Client: A phenylalanine on one of the target's helices touches two side chains of my nanobody's CDR3. The target is a bacterial PIN domain-containing protein: MKVFFDTGAFIALFVSQEKYHKQVAKKYDFYRNQRALFYTSYYILDELFTRFIYDFGAKATEKVINLLVKSIEKEEIKVLDIDEETFKKSLNILSKFSEHKISFTDATTYTLFKDLKLDEVFTLDSDFKKIGLKTSF

The starting nanobody is: EVQLQESGGGLVQAGGSLRLSCAASGRTFDITYMGWFRQAPGKEREFVAEIFSFNDSTYYADSVKGRFTISRDNAKNTVYLQMNSLKPEDTAVYYCAAIYGFSIDYAYWGQGTQVTVSS

Predicted complex (target, then binder):
């Protein structure tokens, strides 16, 4: 099973006070027990670190960086790049789903999901399901 | 579930040394950080030191930097706090704590061990 980590799932997993923390933590344990392959992208990490700095401060962000570096070094999460071809495809995806008001980062997630034939998006955002992706919830 | 047990507290003269231990049991594989906190009478609990289990990187409160050293024994799931050059203001109950999984929050706490530094 190939699972794409979205920003909202990361935040809910990292911060125990998040409304859906317990539900997201349980789903993460389920994926690990199924030996899922985890993916994310540099655009997701950009969004994640920016939100952490603004919402939770530098010390919390340092912990998030440490935890992610560990996961990447242990090959528990693969971080995907957005090359020029992926970027251009994502512009078309943004236009295709314009009525759903998805972010450009969401459009890049869609492109990577289809191109790499991923199985699920690990997310709390219903917009991925509305644009035809299989989601964790 | 993670359980934490502190030991090594006691009475010591100013300028002396003491070594605290914290043994972790249960689902210890997923512990990512372990740390020490302390609470003096009438004061709020304060951060002392922490260690990241993956690469043993450490962080210290300014009030203890250079005097206290946190370390870890991976084989025994145990962390230590070496406290040197102790001062009366170091008198407190010392708590071991742990972060589990991808959380950034300390969720598991020991019962505490008393450290008393006499002048």
């Amino acid at each position: 099973m190939k699972v794409f980590f979205d920003t909202g799932a990361f935040i809910a997993l990292f911060v125990s006070q998040e409304k859906y923390h317990k539900q997201v933590a349980k789903k993460y344990d389920f994926y690990r027990n199924q030996r899922a392959l985890f993916y994310t992208s540099y655009y997701i990490l950009d969004e994640l670190f920016t939100r952490f700095i603004y919402d939770f401060g530098a010390k919390a962000t340092e912990k998030v960086i440490n935890l992610l570096v560990k996961s990447i070094e242990k090959e528990e999460i693969k971080v995907l790049d957005i090359d020029e071809e992926t970027f251009k495809k994502s512009l078309n995806i943004l236009s295709k789903f314009s009525e759903h008001k998805i972010s450009f980062t969401d459009a890049t997630t869609y492109t990577l999901f289809k191109d790499l034939k991923l199985d699920e998006v690990f997310t709390l955002d219903s917009d991925f399901k509305k644009i035809g992706l299989k989601t964790s919830f | 579930e993670v359980q934490l047990q502190e030991s090594g507290g006691g009475l010591v003269q100013a300028g002396g040394s003491l070594r605290l231990s914290c043994a972790a049991s249960g689902r210890t594989f997923d512990i990512t950080y372990m740390g020490w906190f302390r609470q003096a009478p009438g004061k709020e609990r304060e951060f002392v030191a922490e260690i990241f289990s993956f690469n043993d990187s450490t962080y210290y409160a300014d009030s203890v930097k250079g005097r206290f050293t946190i370390s870890r024994d991976n084989a025994k799931n145990t962390v230590y706090l070496q406290m040197n050059s102790l001062k009366p203001e170091d008198t407190a109950v010392y708590y071991c704590a742990a972060i589990y999984g991808f959380s950034i929050d300390y969720a598991y706490w020991g019962q505490g061990t008393q450290v008393t530094v006499s002048s």

Consultant: That is target F14, in a site that also includes a loop and a lysine-rich helical stretch. Numbering is sequential along each chain, without an antibody scheme. All structures and binding effects here come from computation, not experiment.

Client: The first mutant combines F52Y and D105S. Binder F52, in CDR2, touches target N66, L67 and K70, while D105, in CDR3, hydrogen-bonds to target S16. How does it compare with the start?

Consultant: It is predicted to bind worse. Y52 hydrogen-bonds to the N66 backbone but leaves L67 and K70, while S105 keeps the S16 hydrogen bonds. Salt bridges to target R32 and K59 also vanish. Either edit could be responsible.

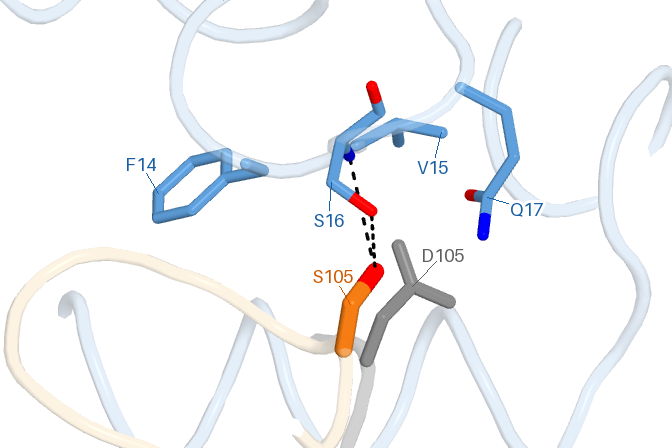
D105S beside target F14 to Q17, with the old side chain gray, the new one orange and target residues blue. Only one of the repeated predictions is pictured each time, with dashes for its possible hydrogen bonds; a bond that most other predictions lack is treated as absent in the text.

Client: Where does F54I with D105T land? F54, in CDR2, lies against target K70, E73 and K74, and D105 holds target S16.

Consultant: Far below the start, by prediction. T105 hydrogen-bonds to S16 and Q17, but I54 reaches only K70, and binder F52 loses L67 and K70. Removing the ring may undermine the CDR2 surface, though the edits are not separated.

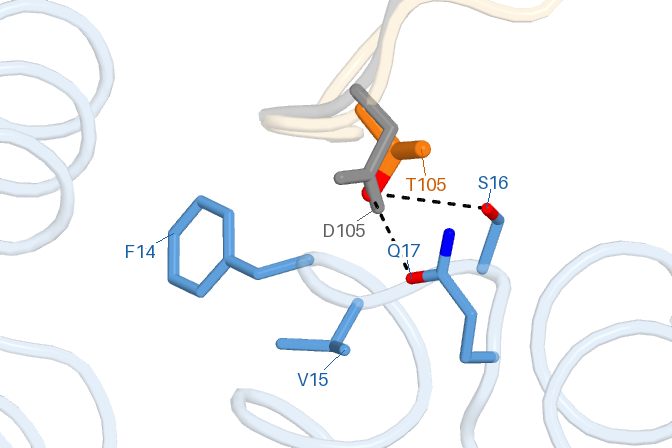
D105T with target F14, V15, S16 and Q17.

Client: Do Y33W and F54A tighten or loosen the complex? Y33, in CDR1, rests on target K63 and hydrogen-bonds to N66; F54 covers target K70, E73 and K74.

Consultant: They loosen the modelled complex greatly. W33 touches both partners without the hydrogen bond, and A54 retains only K70. Both losses plausibly contribute.

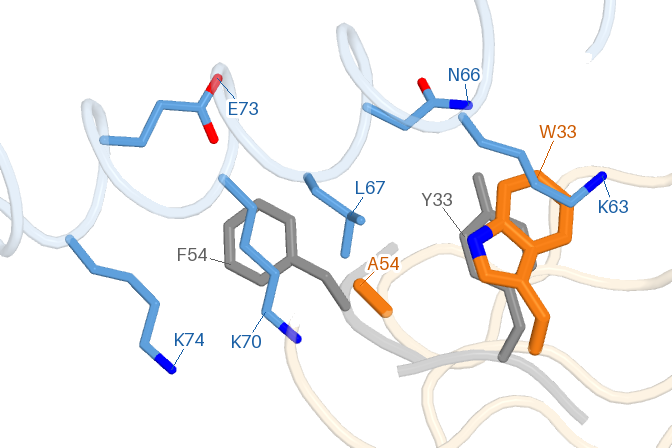
Y33W and F54A with target K63, N66, L67, K70, E73 and K74.

Client: Characterise Y33T alone, replacing that same tyrosine at target K63 and N66.

Consultant: Severely impaired predicted binding. The mutant has no reliable placement on the target, so its contacts are unknown. Threonine is probably too short to stand in for the ring and its distant hydroxyl.

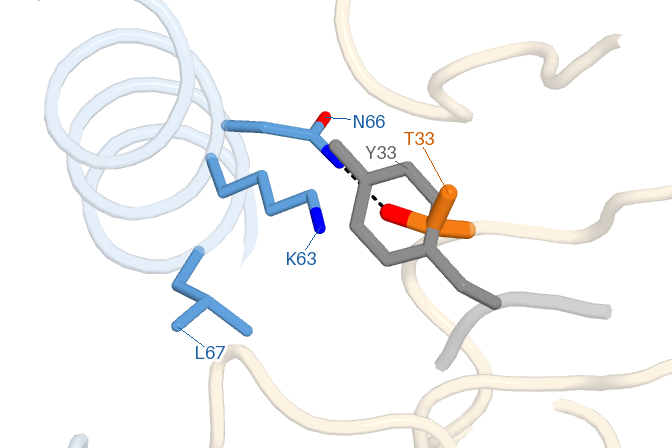
Y33T with target K63, N66 and L67.

Client: Is binding better or worse with I104L? This CDR3 isoleucine touches target F14, A60 and K63, and forms a backbone-to-backbone hydrogen bond with F14.

Consultant: Worse, the prediction says. Leucine keeps the backbone bond but trades A60 for the target's F52 and V64, and binder I99 loses target K63. The two side chains are equal in size, so branching seems to matter here.

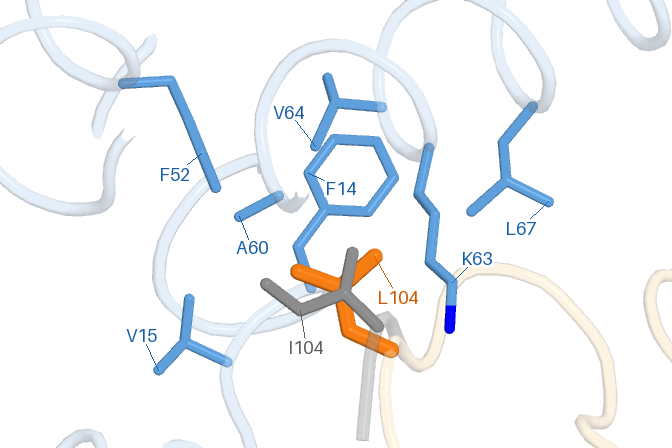
I104L with target residues including F14, F52, A60, K63 and V64.

Client: How does Y59V compare? Binder Y59, in CDR2, leans on target K59.

Consultant: It is expected to bind comparably, so the starting sequence remains the working design. Valine makes no lasting contact, and binder E50 loses its salt bridge to K59, suggesting that this lysine contributes little.

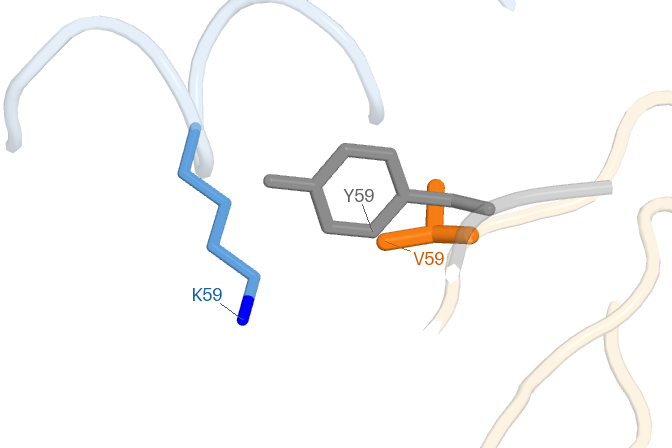
Y59V with target K59.

Client: Where does F54Y land, changing the ring against target K70, E73 and K74?

Consultant: Above the start in the predictions, and it becomes the working design. Tyrosine still lies along both lysines and adds a hydrogen bond to E73. The ring likely suits their hydrocarbon stems, while the hydroxyl gives the glutamate a partner.

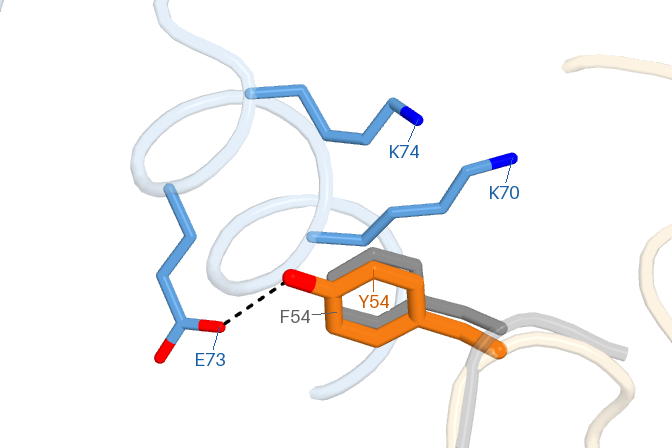
F54Y with target K70, E73 and K74.

Client: What do I104V and D105L do to the complex? I104 now touches target F14, V15, A60 and K63, and D105 hydrogen-bonds to target S16.

Consultant: They loosen it considerably in the model. V104 gains V64 but loses V15 and A60. L105 merely touches Q17, and its side chain cannot hydrogen-bond. Reduced packing and lost polar contacts may both count.

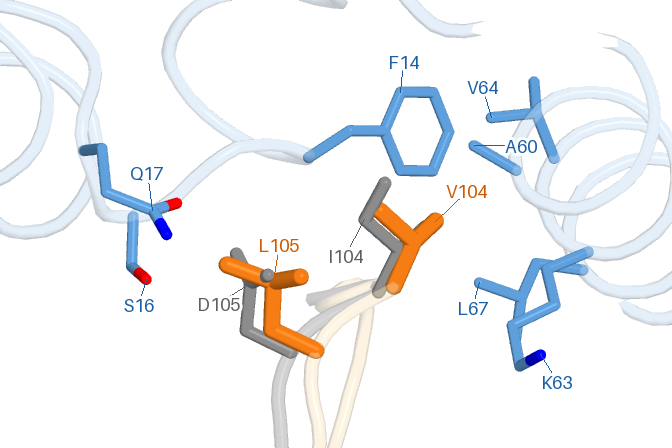
I104V and D105L with target residues including F14, S16, Q17, A60 and V64.

Client: Characterise Y33W with S103I. Y33 bonds to target N66 and touches K63, while S103, in CDR3, only grazes target L13, F14 and L67.

Consultant: Greatly impaired binding is predicted. I103 reaches target H21, and W33 again touches K63 and N66 without a hydrogen bond. Binder Y59 picks up a bond to N66, evidently without compensating. Both tryptophan mutants fare badly, but each carries a second edit.

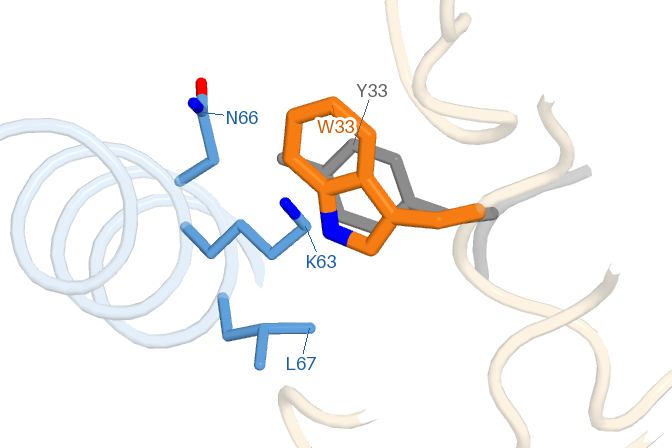
Y33W with target K63, N66 and L67.

Client: Better or worse with T32N and F102M? T32, in CDR1, touches target L67. F102, in CDR3, sits in a largely hydrophobic patch that includes target L13, F14, Y28, L67 and S71.

Consultant: Better, by prediction, and both edits join the working design. N32 keeps L67 and adds a hydrogen bond to target K70. M102 touches only L13, F14 and Y28. The new bond may help, or flexible methionine may fit more comfortably; neither edit is tested alone.

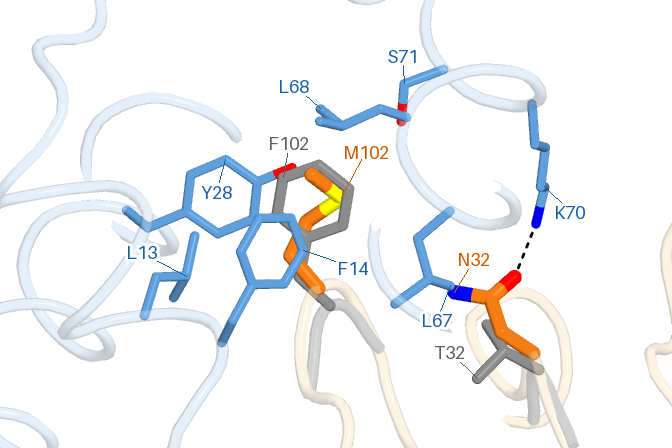
F102M and T32N with target residues including L13, F14, Y28, L67 and K70.

Client: How does I104Y with D105Y compare? The old residues hydrogen-bond to target F14 and S16, respectively, and I104 also touches A60 and K63.

Consultant: It is expected to bind far worse than the working design. Y104 touches five target residues but loses the backbone bond to F14, and Y105 rests on S16 without bonding. Two bulky rings probably displace this stretch of CDR3.

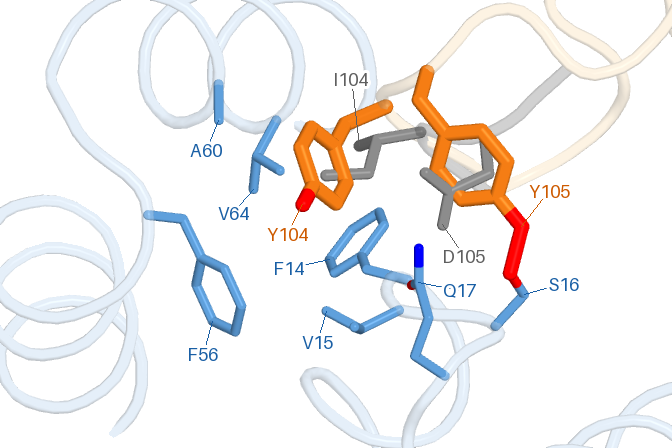
I104Y and D105Y with target residues including F14, V15, S16 and A60.

Client: Where does F52V land? Binder F52 currently touches target N66 and K70.

Consultant: Far below the working design, as computed. Valine has no persistent contact, and nearby binder Y54 loses target E73 and K74, hydrogen bond included. The phenylalanine appears both to cover the helix and to position Y54.

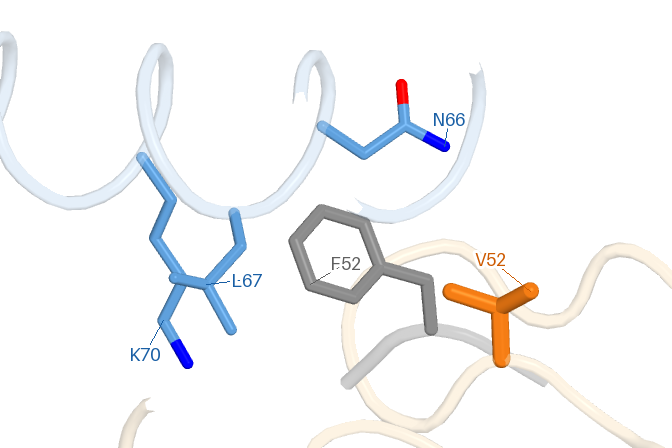
F52V with target N66, L67 and K70.

Client: Do Y54S and D105Y tighten or loosen things? Y54 spans target K70, E73 and K74, and D105 bonds to target S16.

Consultant: They loosen the modelled complex. S54 reaches only K70, while Y105 moves onto target V15 and Q17. Both positions give up hydrogen bonds, so either could explain the decline.

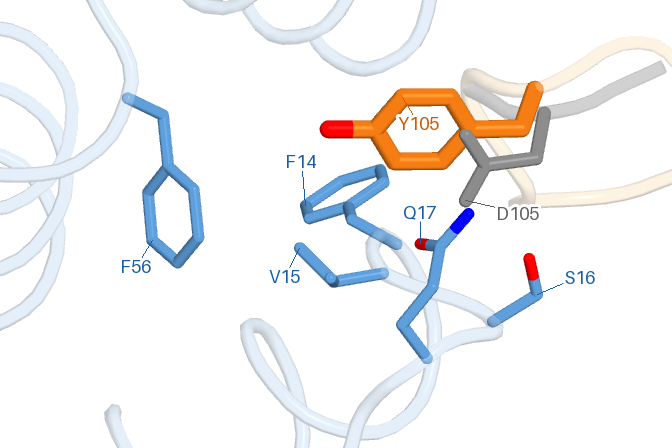
D105Y with target F14, V15, S16, Q17 and F56.

Client: Characterise S53L with S103N. S53, in CDR2, has no regular target contact, and S103 just brushes target L13, F14 and L67.

Consultant: Improved predicted binding, and the working design takes both. N103 hydrogen-bonds to target S16, plausibly because its longer polar side chain can reach that loop. L53 still makes no lasting contact, so the contacts cannot explain any share it has in the gain.

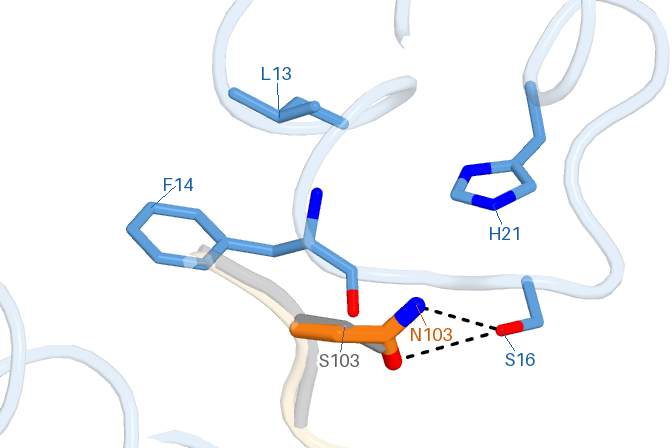
S103N with target L13, F14, S16 and H21.

Client: Is binding better or worse with E50D and M102V? E50, at CDR2, forms salt bridges with target K59 and K63, and M102 touches target L13, F14 and Y28.

Consultant: Worse, the model suggests. The shorter aspartate keeps only K63, while valine retains all three partners. Losing the K59 bridge seemed harmless with Y59V, so valine may fill the patch less well, but the contacts do not settle it.

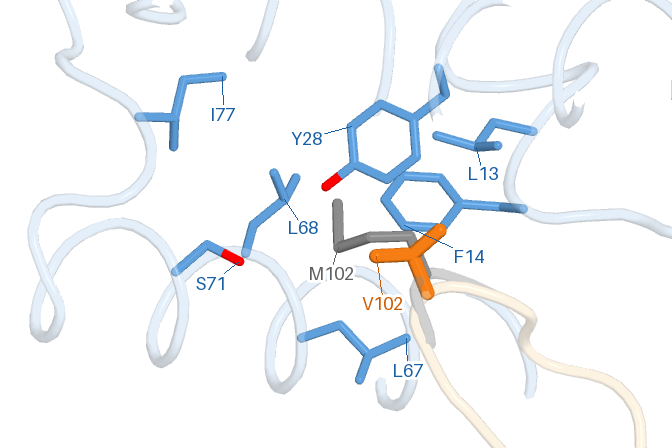
M102V with target residues including L13, F14 and Y28.

Client: Which design is best overall?

Consultant: The one carrying T32N, S53L, F54Y, F102M and S103N. It is predicted to bind far better than the start, with a confidently modelled interface: EVQLQESGGGLVQAGGSLRLSCAASGRTFDINYMGWFRQAPGKEREFVAEIFLYNDSTYYADSVKGRFTISRDNAKNTVYLQMNSLKPEDTAVYYCAAIYGMNIDYAYWGQGTQVTVSS

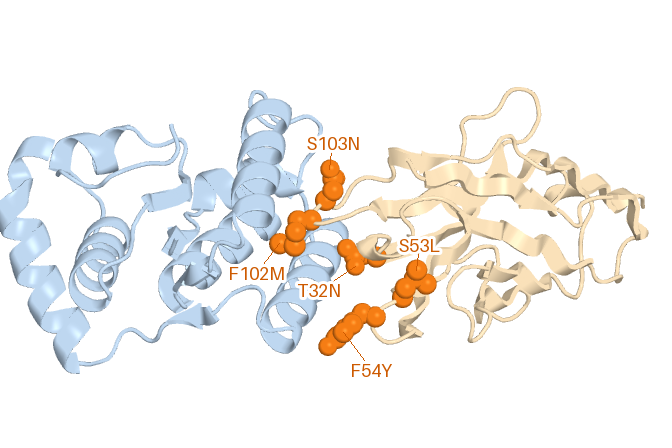
The final complex, with the target pale blue, the binder pale orange and the changed side chains as orange spheres.

Client: What does this target want from a binder?

Consultant: Along its lysine-rich stretch, the predictions favor aromatic side chains: binder Y33 at target K63 and N66, binder F52 at N66 and K70, and binder Y54 bonding to E73. They also favor keeping E50, which pairs with target K63, whereas Y59 seems dispensable.

Around target F14, they favor methionine at binder position 102 and isoleucine at 104, with its backbone bond intact. Hydrogen-bonding side chains complete the interface: binder N32 to target K70, and N103 and D105 to target S16. Those three, like M102, were only ever changed alongside other edits, so that advice is less certain.

The predictions argue against shrinking the rings at binder positions 33, 52 and 54, reshaping I104, or putting hydrophobic or bulky residues at 105.